The starting design was a 113-residue nanobody that sat against helices and loops of an ImmA/IrrE family metallo-endopeptidase from Listeria monocytogenes.

Target sequence: MEMSEYIQQQIKKLVNIHETRNPFIIAKEKRILVLKEDLGEVYGYYNRVNRIKMIHLNNRFPEERQLFTCAHELCHALIHHDENTPQLSKQTIVSEWKVEKEANYFATQLLIDESHLEHYIDTIDKIISFYGLPEEMKKYL

Starting nanobody: QVQLQESGGGLVQPGGSLRLSCAASGTIFFSPHMGWYRQAPGKERELVASIIYGVGTYYAESVEGRFTISRDNVKNTLYLQMNSLKPEDTAMYYCRDNLNLSWGQGTQVTVSS

Co-folded model of the target and the binder:
Amino acid sequence: MEMSEYIQQQIKKLVNIHETRNPFIIAKEKRILVLKEDLGEVYGYYNRVNRIKMIHLNNRFPEERQLFTCAHELCHALIHHDENTPQLSKQTIVSEWKVEKEANYFATQLLIDESHLEHYIDTIDKIISFYGLPEEMKKYL
Amino acid sequence: QVQLQESGGGLVQPGGSLRLSCAASGTIFFSPHMGWYRQAPGKERELVASIIYGVGTYYAESVEGRFTISRDNVKNTLYLQMNSLKPEDTAMYYCRDNLNLSWGQGTQVTVSS
């Protein structure tokens, strides 16, 4: 709960500073490299090599999955940068591990801009579909 | 920043057709949610149609069956085909990219006898 309020404040700052909710643009402006490559079954991961922050995305998945994954790994790059973070995959997207829950919450809160209200969308299932979010993100709404 | 430029507006008779275009340029990254809004004089801006990549399309009740939204991801262009135009469709039409928080400058549509 206290961490969720911190994450919301960080998102407000990012959106105000960068004038966008697009994680690819935010990463670029923060000098975080975004690399698209074949990662097998892994959706993506964050790492740092020689002080260069890198987000790795699996180009085998649909673009809306890559968008969510980019937002998830962006949280690791900005908030968890000194921590050892796991690869995101089908198995770890439901992780109860603190850093993964925070990254999932961050990604969901960054990507939801409330435009679904103009479409009279009022159920969690419809909101998930409207934003192209993974089904596992229902619990963060 | 993503920059949006609308075109294709003009003066048309009732029952006529127009096709609006919105060209996106600048730093272009995948944006799954785009739409068309309109604002008539003295009225609030309202959503007309939107397209969500991989999900589908939405239309305001007042235009459903008459308007068709589409997009060309190669040209980075959003379209609004407007058929069976009515005087109440008269407005400034704006393109919106929700993820990038971007608006176009608008294109005027006037439906008059």
């Amino acid at each position: 709960m206290e961490m969720s309020e911190y994450i919301q404040q960080q998102i407000k700052k990012l959106v105000n500073i960068h004038e966008t909710r697009n994680p690819f643009i935010i990463a670029k402006e923060k000098r975080i490299l975004v690399l698209k490559e074949d990662l097998g079954e892994v959706y993506g991961y964050y790492n740092r090599v020689n002080r260069i922050k890198m987000i790795h995305l699996n180009n085998r998945f649909p673009e809306e999955r890559q968008l969510f994954t980019c937002a998830h790994e962006l949280c690791h790059a900005l908030i968890h940068h000194d921590e050892n973070t796991p690869q995101l995959s089908k198995q770890t997207i439901v992780s109860e591990w603190k850093v993964e829950k925070e990254a999932n919450y961050f990604a969901t809160q960054l990507l939801i801009d409330e435009s679904h209200l103009e479409h009279y969308i009022d159920t969690i299932d419809k909101i998930i579909s409207f934003y192209g979010l993974p089904e596992e993100m229902k619990k963060y709404l | 920043q993503v920059q949006l430029q609308e075109s294709g507006g003009g003066l048309v008779q009732p029952g006529g057709s127009l096709r609006l275009s919105c060209a996106a340029s600048g730093t272009i990254f995948f944006s799954p949610h785009m739409g068309w809004y309109r604002q008539a004089p003295g009225k609030e801006r309202e959503l007309v149609a939107s397209i969500i990549y991989g999900v589908g399309t939405y239309y305001a009740e007042s235009v459903e069956g008459r308007f068709t939204i589409s997009r060309d991801n190669v040209k980075n262009t959003l379209y609004l085909q407007m058929n069976s135009l009515k005087p109440e469709d008269t407005a400034m039409y704006y393109c919106r990219d929700n993820l990038n928080l971007s608006w176009g400058q608008g294109t005027q549509v006037t439906v008059s006898s």

Every structure and binding outcome here was computed, not measured. Numbering is sequential along each chain and follows no antibody scheme.

The binder's CDR1 lay against target F24, E63, L67 and F130, while its CDR3 backbone paired with the target's T20–N22 loop. CDR2 and nearby framework residues covered target E118, H119, S129 and F130.

Round 1 tried T27A+N100K+L101F. Binder T27 had grazed target I25 and K28, N100 had hydrogen-bonded to target N22, and L101 had rested on target T20 and R21. Relative to the starting design, predicted binding deteriorated sharply. No reliable pose emerged, so the contacts offered no explanation.

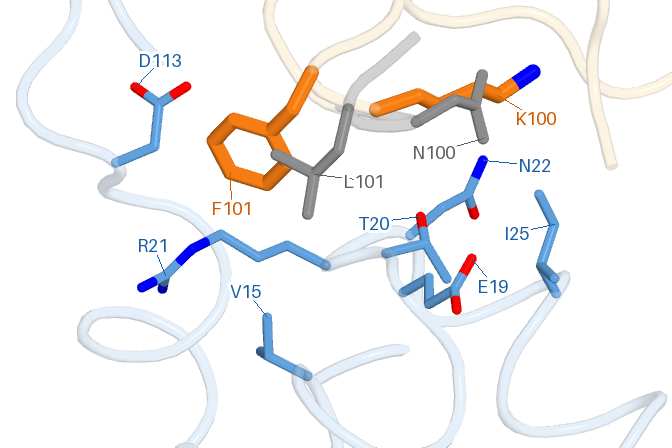
L101F and N100K, with old side chains gray and new ones orange, beside target T20, R21 and N22 in blue. The close-ups each come from a single predicted structure, whose polar contacts are dashed; only those that persist from model to model count as bonds in the text.

Round 2 made F29V+P32V+L101R, replacing side chains that had touched target F24, L67 and the T20–R21 pair, respectively. The prediction was a large regression from the running best. The binder found no convincing placement, perhaps because several nonpolar contacts were disturbed together.

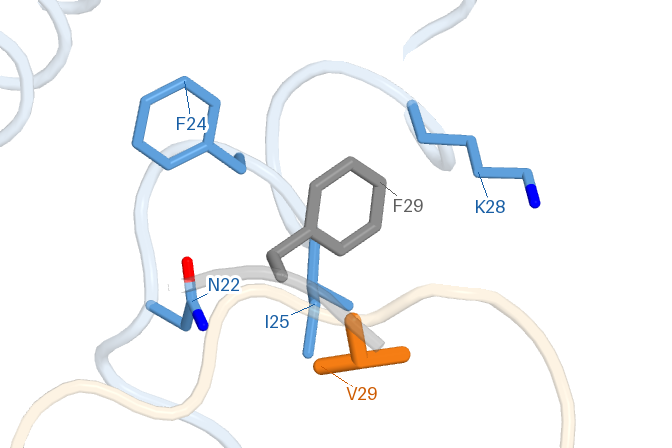
F29V near target F24, I25 and K28.

Round 3 introduced F29L+H33I+Y58N. Binder F29 had met target F24, H33 had hydrogen-bonded to target S115 and touched F130, and Y58 had leaned on target H119. This variant was predicted to bind far worse. Its pose was uncertain, and the cost could not be assigned to any one lost ring.

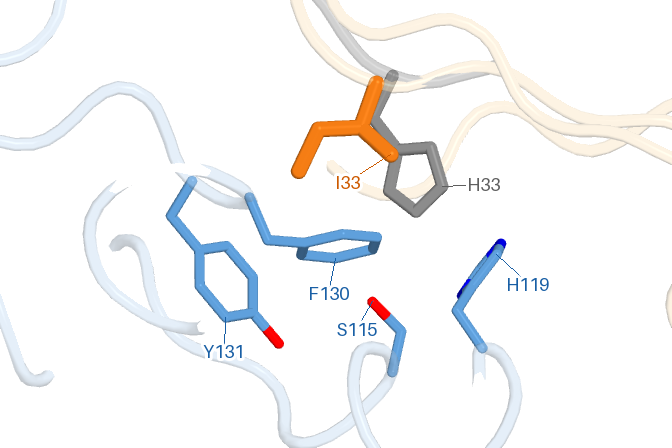
H33I among target S115, H119 and F130.

Round 4 took F29L alone, exchanging the CDR1 ring against target F24 for a branched aliphatic group. The computed effect on binding was unfavorable. L29 held no steady contact, although binder Y53 now touched target E63. Hydrophobicity alone seemed insufficient, as leucine probably lacked the ring's reach and flat face.

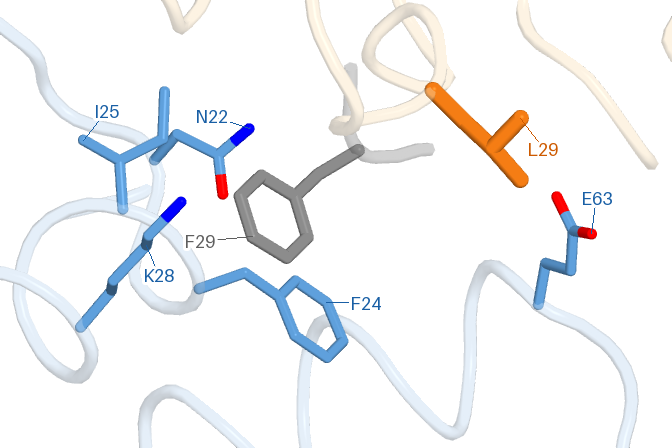
F29L with target F24, I25, K28 and E63.

Round 5 applied Y58R to the CDR2 tyrosine lying on target H119. With this edit, the model showed looser binding. R58 only brushed target H119 and I121, suggesting that a flexible, charged chain covered the histidine less well than a ring. The starting design remained the running best.

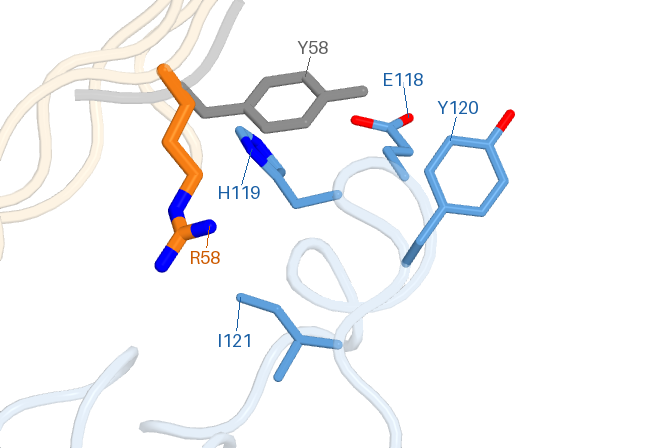
Y58R beside target H119, Y120 and I121.

Round 6 combined F30Y+H33L+Y53R. Binder F30 had touched target E63 and L67, H33 had engaged target S115 and F130, and Y53 had skimmed target E64. Predicted binding improved, and all three edits were carried forward.

Y30 extended its packing to target E64, L33 kept target F130 while giving up the hydrogen bond, and R53 formed a salt bridge with target E63. Elsewhere, binder Q1 hydrogen-bonded to the backbone of target H18, and L101 reached target E19. A hydroxyl and a positive charge plausibly suited the acidic patch, but this round did not separate the contributions.

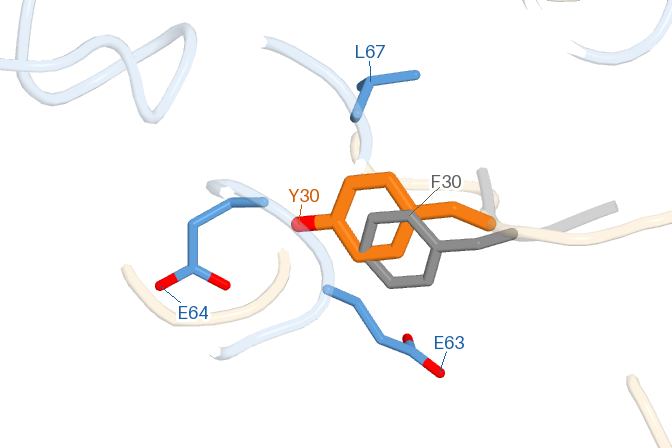
F30Y beside target E63, E64 and L67.

Round 7 made the reversal R53Y, removing the arginine paired with target E63. The prediction showed essentially no change from the running best, which kept R53. Y53 again only skimmed target E64. The salt bridge therefore seemed to add little, pointing to F30Y, H33L or both as the source of the preceding gain.

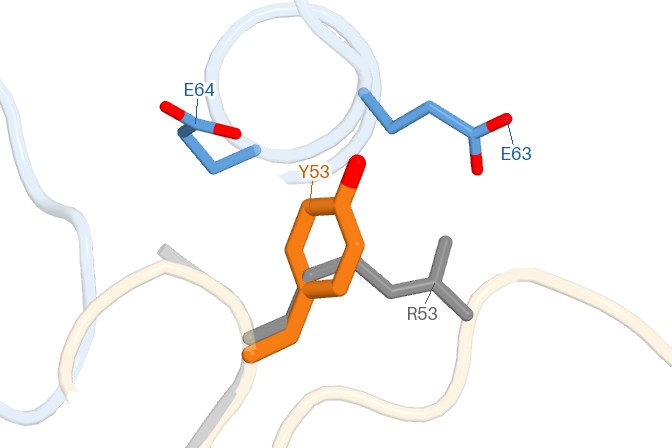
R53Y near target E63 and E64.

Round 8 placed T27D in CDR1, where threonine had lightly touched target I25. The variant was predicted to bind far better and became the running best. D27 packed against target I25 and K28 and formed a salt bridge with the lysine, while binder F29 also gained contact with I25. The charge pair likely anchored the loop to this helix, outweighing repulsion from nearby target E29.

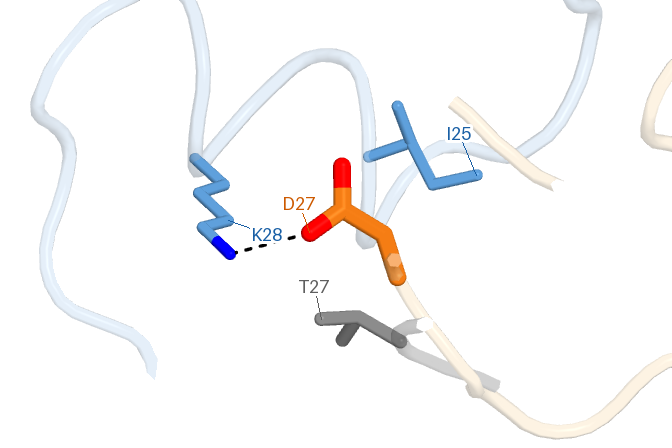
T27D beside target I25 and K28.

Round 9 tried Y30N+L33F+L99I. Binder Y30 had covered target E63, E64 and L67, with its backbone bonded to N22. Binder L33 had touched target F130, and L99 had joined the target's T20–N22 loop through backbone hydrogen bonds while contacting L67. The computed effect was strongly unfavorable, and no dependable pose remained. Lost packing at 30, crowding at 33 or branching near the backbone at 99 could each have contributed.

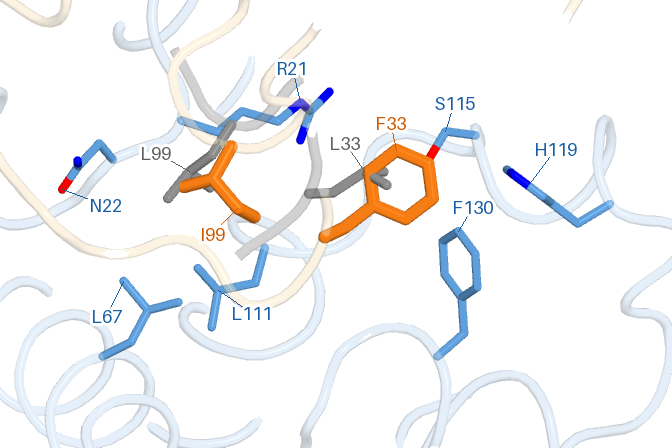
L99I and L33F with target R21, N22, L67 and F130.

Round 10 introduced G56I at a CDR2 glycine with no steady target contact. The model showed tighter binding, and the edit was kept. I56 made no lasting contact either, but binder R53 moved its salt bridge from target E63 to E64, hydrogen-bonded to the backbone of S129 and settled against G132. The benefit was probably indirect, with the less flexible residue reshaping or steadying the loop.

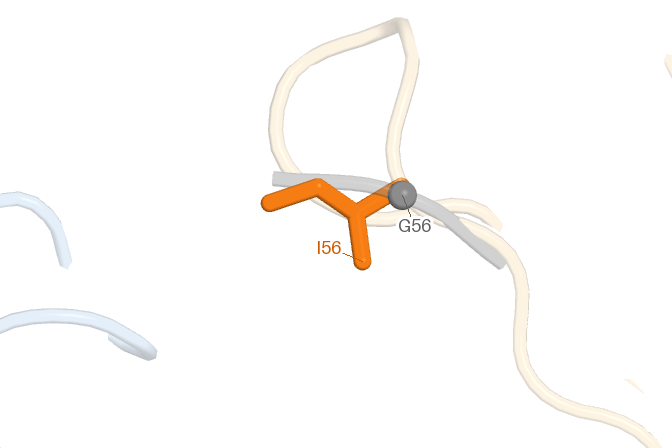
G56I, with no target residue close enough to be drawn.

Round 11 combined Y30N+R53F+L99W. It replaced the ring over target E63, E64 and L67, the arginine linking target E64 and S129, and the leucine against target R21, N22 and L67. Relative to the running best, predicted binding deteriorated severely. The complex could not be placed with confidence, leaving tryptophan's bulk as just one possible cause.

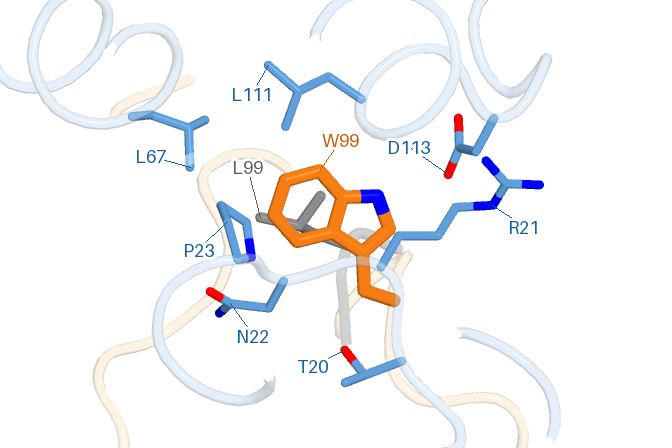
L99W among target R21, N22, L67 and L111.

Round 12 changed only that CDR3 leucine, with L99K putting a charge between the target's T20–N22 loop and L67. The result was a large predicted regression. K99 formed a salt bridge with target D113 and a hydrogen bond to the backbone of L111, but lost L67 and the backbone pairing with N22. Binder N100 also lost its bond to target N22. The new polar contacts apparently could not repay the loss of nonpolar packing and loop alignment.

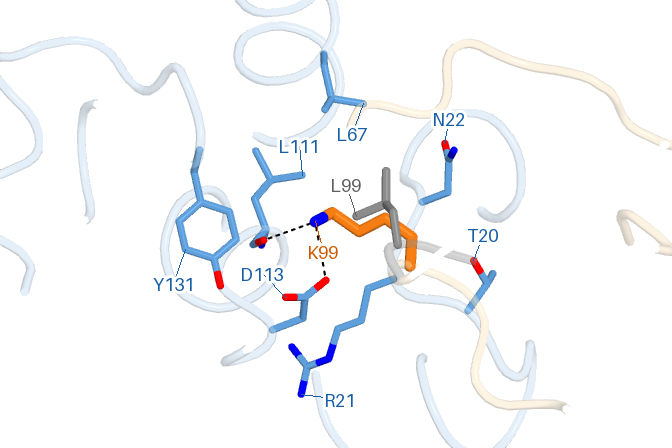
L99K with target N22, L67, L111 and D113.

Round 13 made Y30G+R53K+N100Y. Binder Y30 had lain across target E63, E64 and L67, R53 had engaged target E64, S129 and G132, and N100 had bonded to target N22. The variant was predicted to bind much worse. G30 held no steady contact, K53 retained only target E64, and Y100 traded its hydrogen bond for packing against target I25. Binder D27 also lost its salt bridge to target K28, suggesting that the disturbance spread along CDR1.

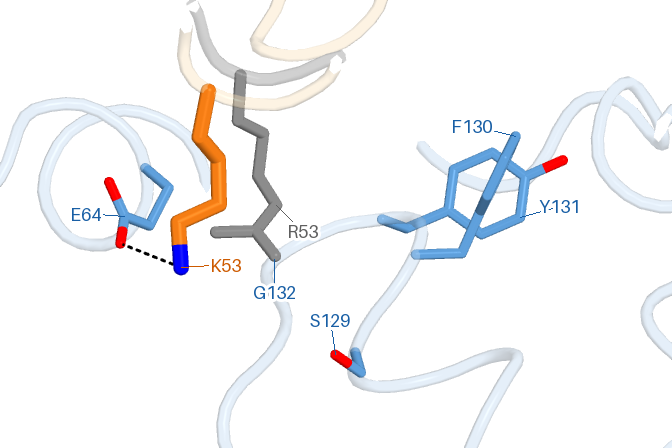
R53K near target E64, S129 and G132.

Round 14 tested Y58S+N100H+L101T. The old residues had contacted, in order, target H119 and Y120, target N22, and target E19 through R21. The computed effect on binding was highly unfavorable. S58 lost contact and H100 only grazed the target, although T101 hydrogen-bonded to the backbone of target E19. The bridge from binder D27 to target K28 disappeared again. The added hydrogen bonds seemed too little to offset these losses.

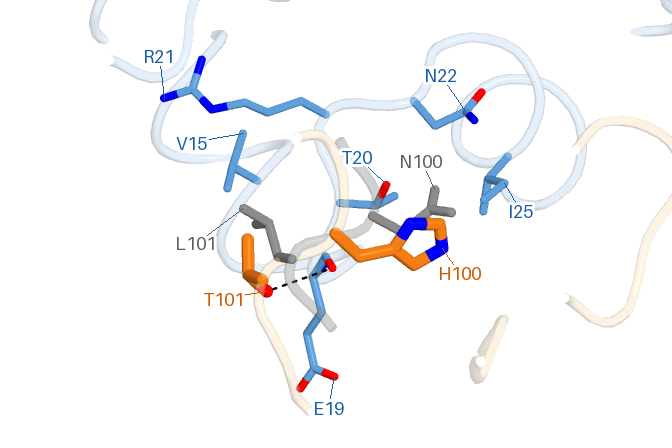
L101T and N100H beside target E19, T20, R21 and N22.

Round 15 introduced Y30V+I52V+L101Y, at side chains that had met the target's E63–L67 patch, F130 and E19–R21 stretch, respectively. The model showed far looser binding. V52 kept target F130, and Y101 added contact with target V15 and a hydrogen bond to R21, but V30 no longer held the target. Losing the ring at 30 was a plausible cause, though no round isolated it.

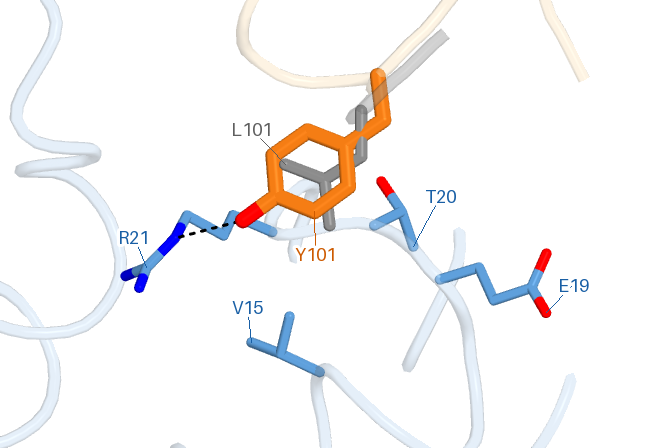
L101Y beside target V15, E19, T20 and R21.

The overall best was the round 10 design, T27D+F30Y+H33L+Y53R+G56I. It had a confidently modelled interface and was predicted to bind far better than the start.

Final nanobody: QVQLQESGGGLVQPGGSLRLSCAASGDIFYSPLMGWYRQAPGKERELVASIIRGVITYYAESVEGRFTISRDNVKNTLYLQMNSLKPEDTAMYYCRDNLNLSWGQGTQVTVSS

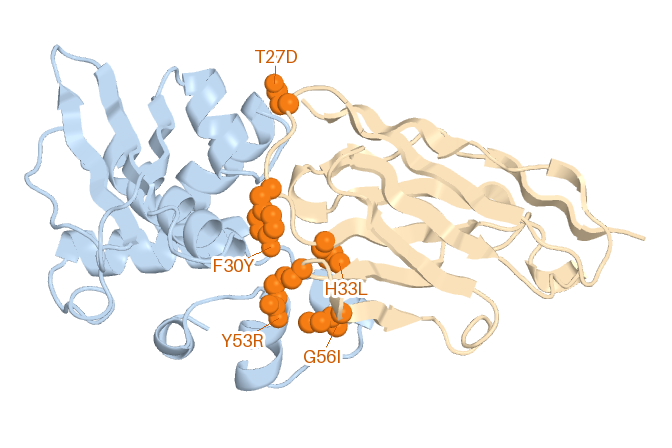
The final complex, with the target pale blue, the binder pale orange and the side chains that differ from the start as orange spheres.

Against this target, the predictions favored an acidic residue at binder position 27 facing target K28, and aromatic rings at 29 and 58 against target F24 and H119. They also favored leucine at 99, touching target L67 while its backbone paired with the T20–N22 loop, and isoleucine over glycine at 56, apparently to shape CDR2. Single edits supported each of these preferences.

Tyrosine at 30, leucine at 33 and 101, and asparagine at 100 had support only from combined edits. Arginine at 53 seemed dispensable before G56I and was not tested alone afterward. The changes to avoid, on these predictions, were leucine at 29, arginine at 58, lysine at 99 and combinations that stripped the ring from 30. New polar contacts were generally a poor exchange for established packing and backbone pairing.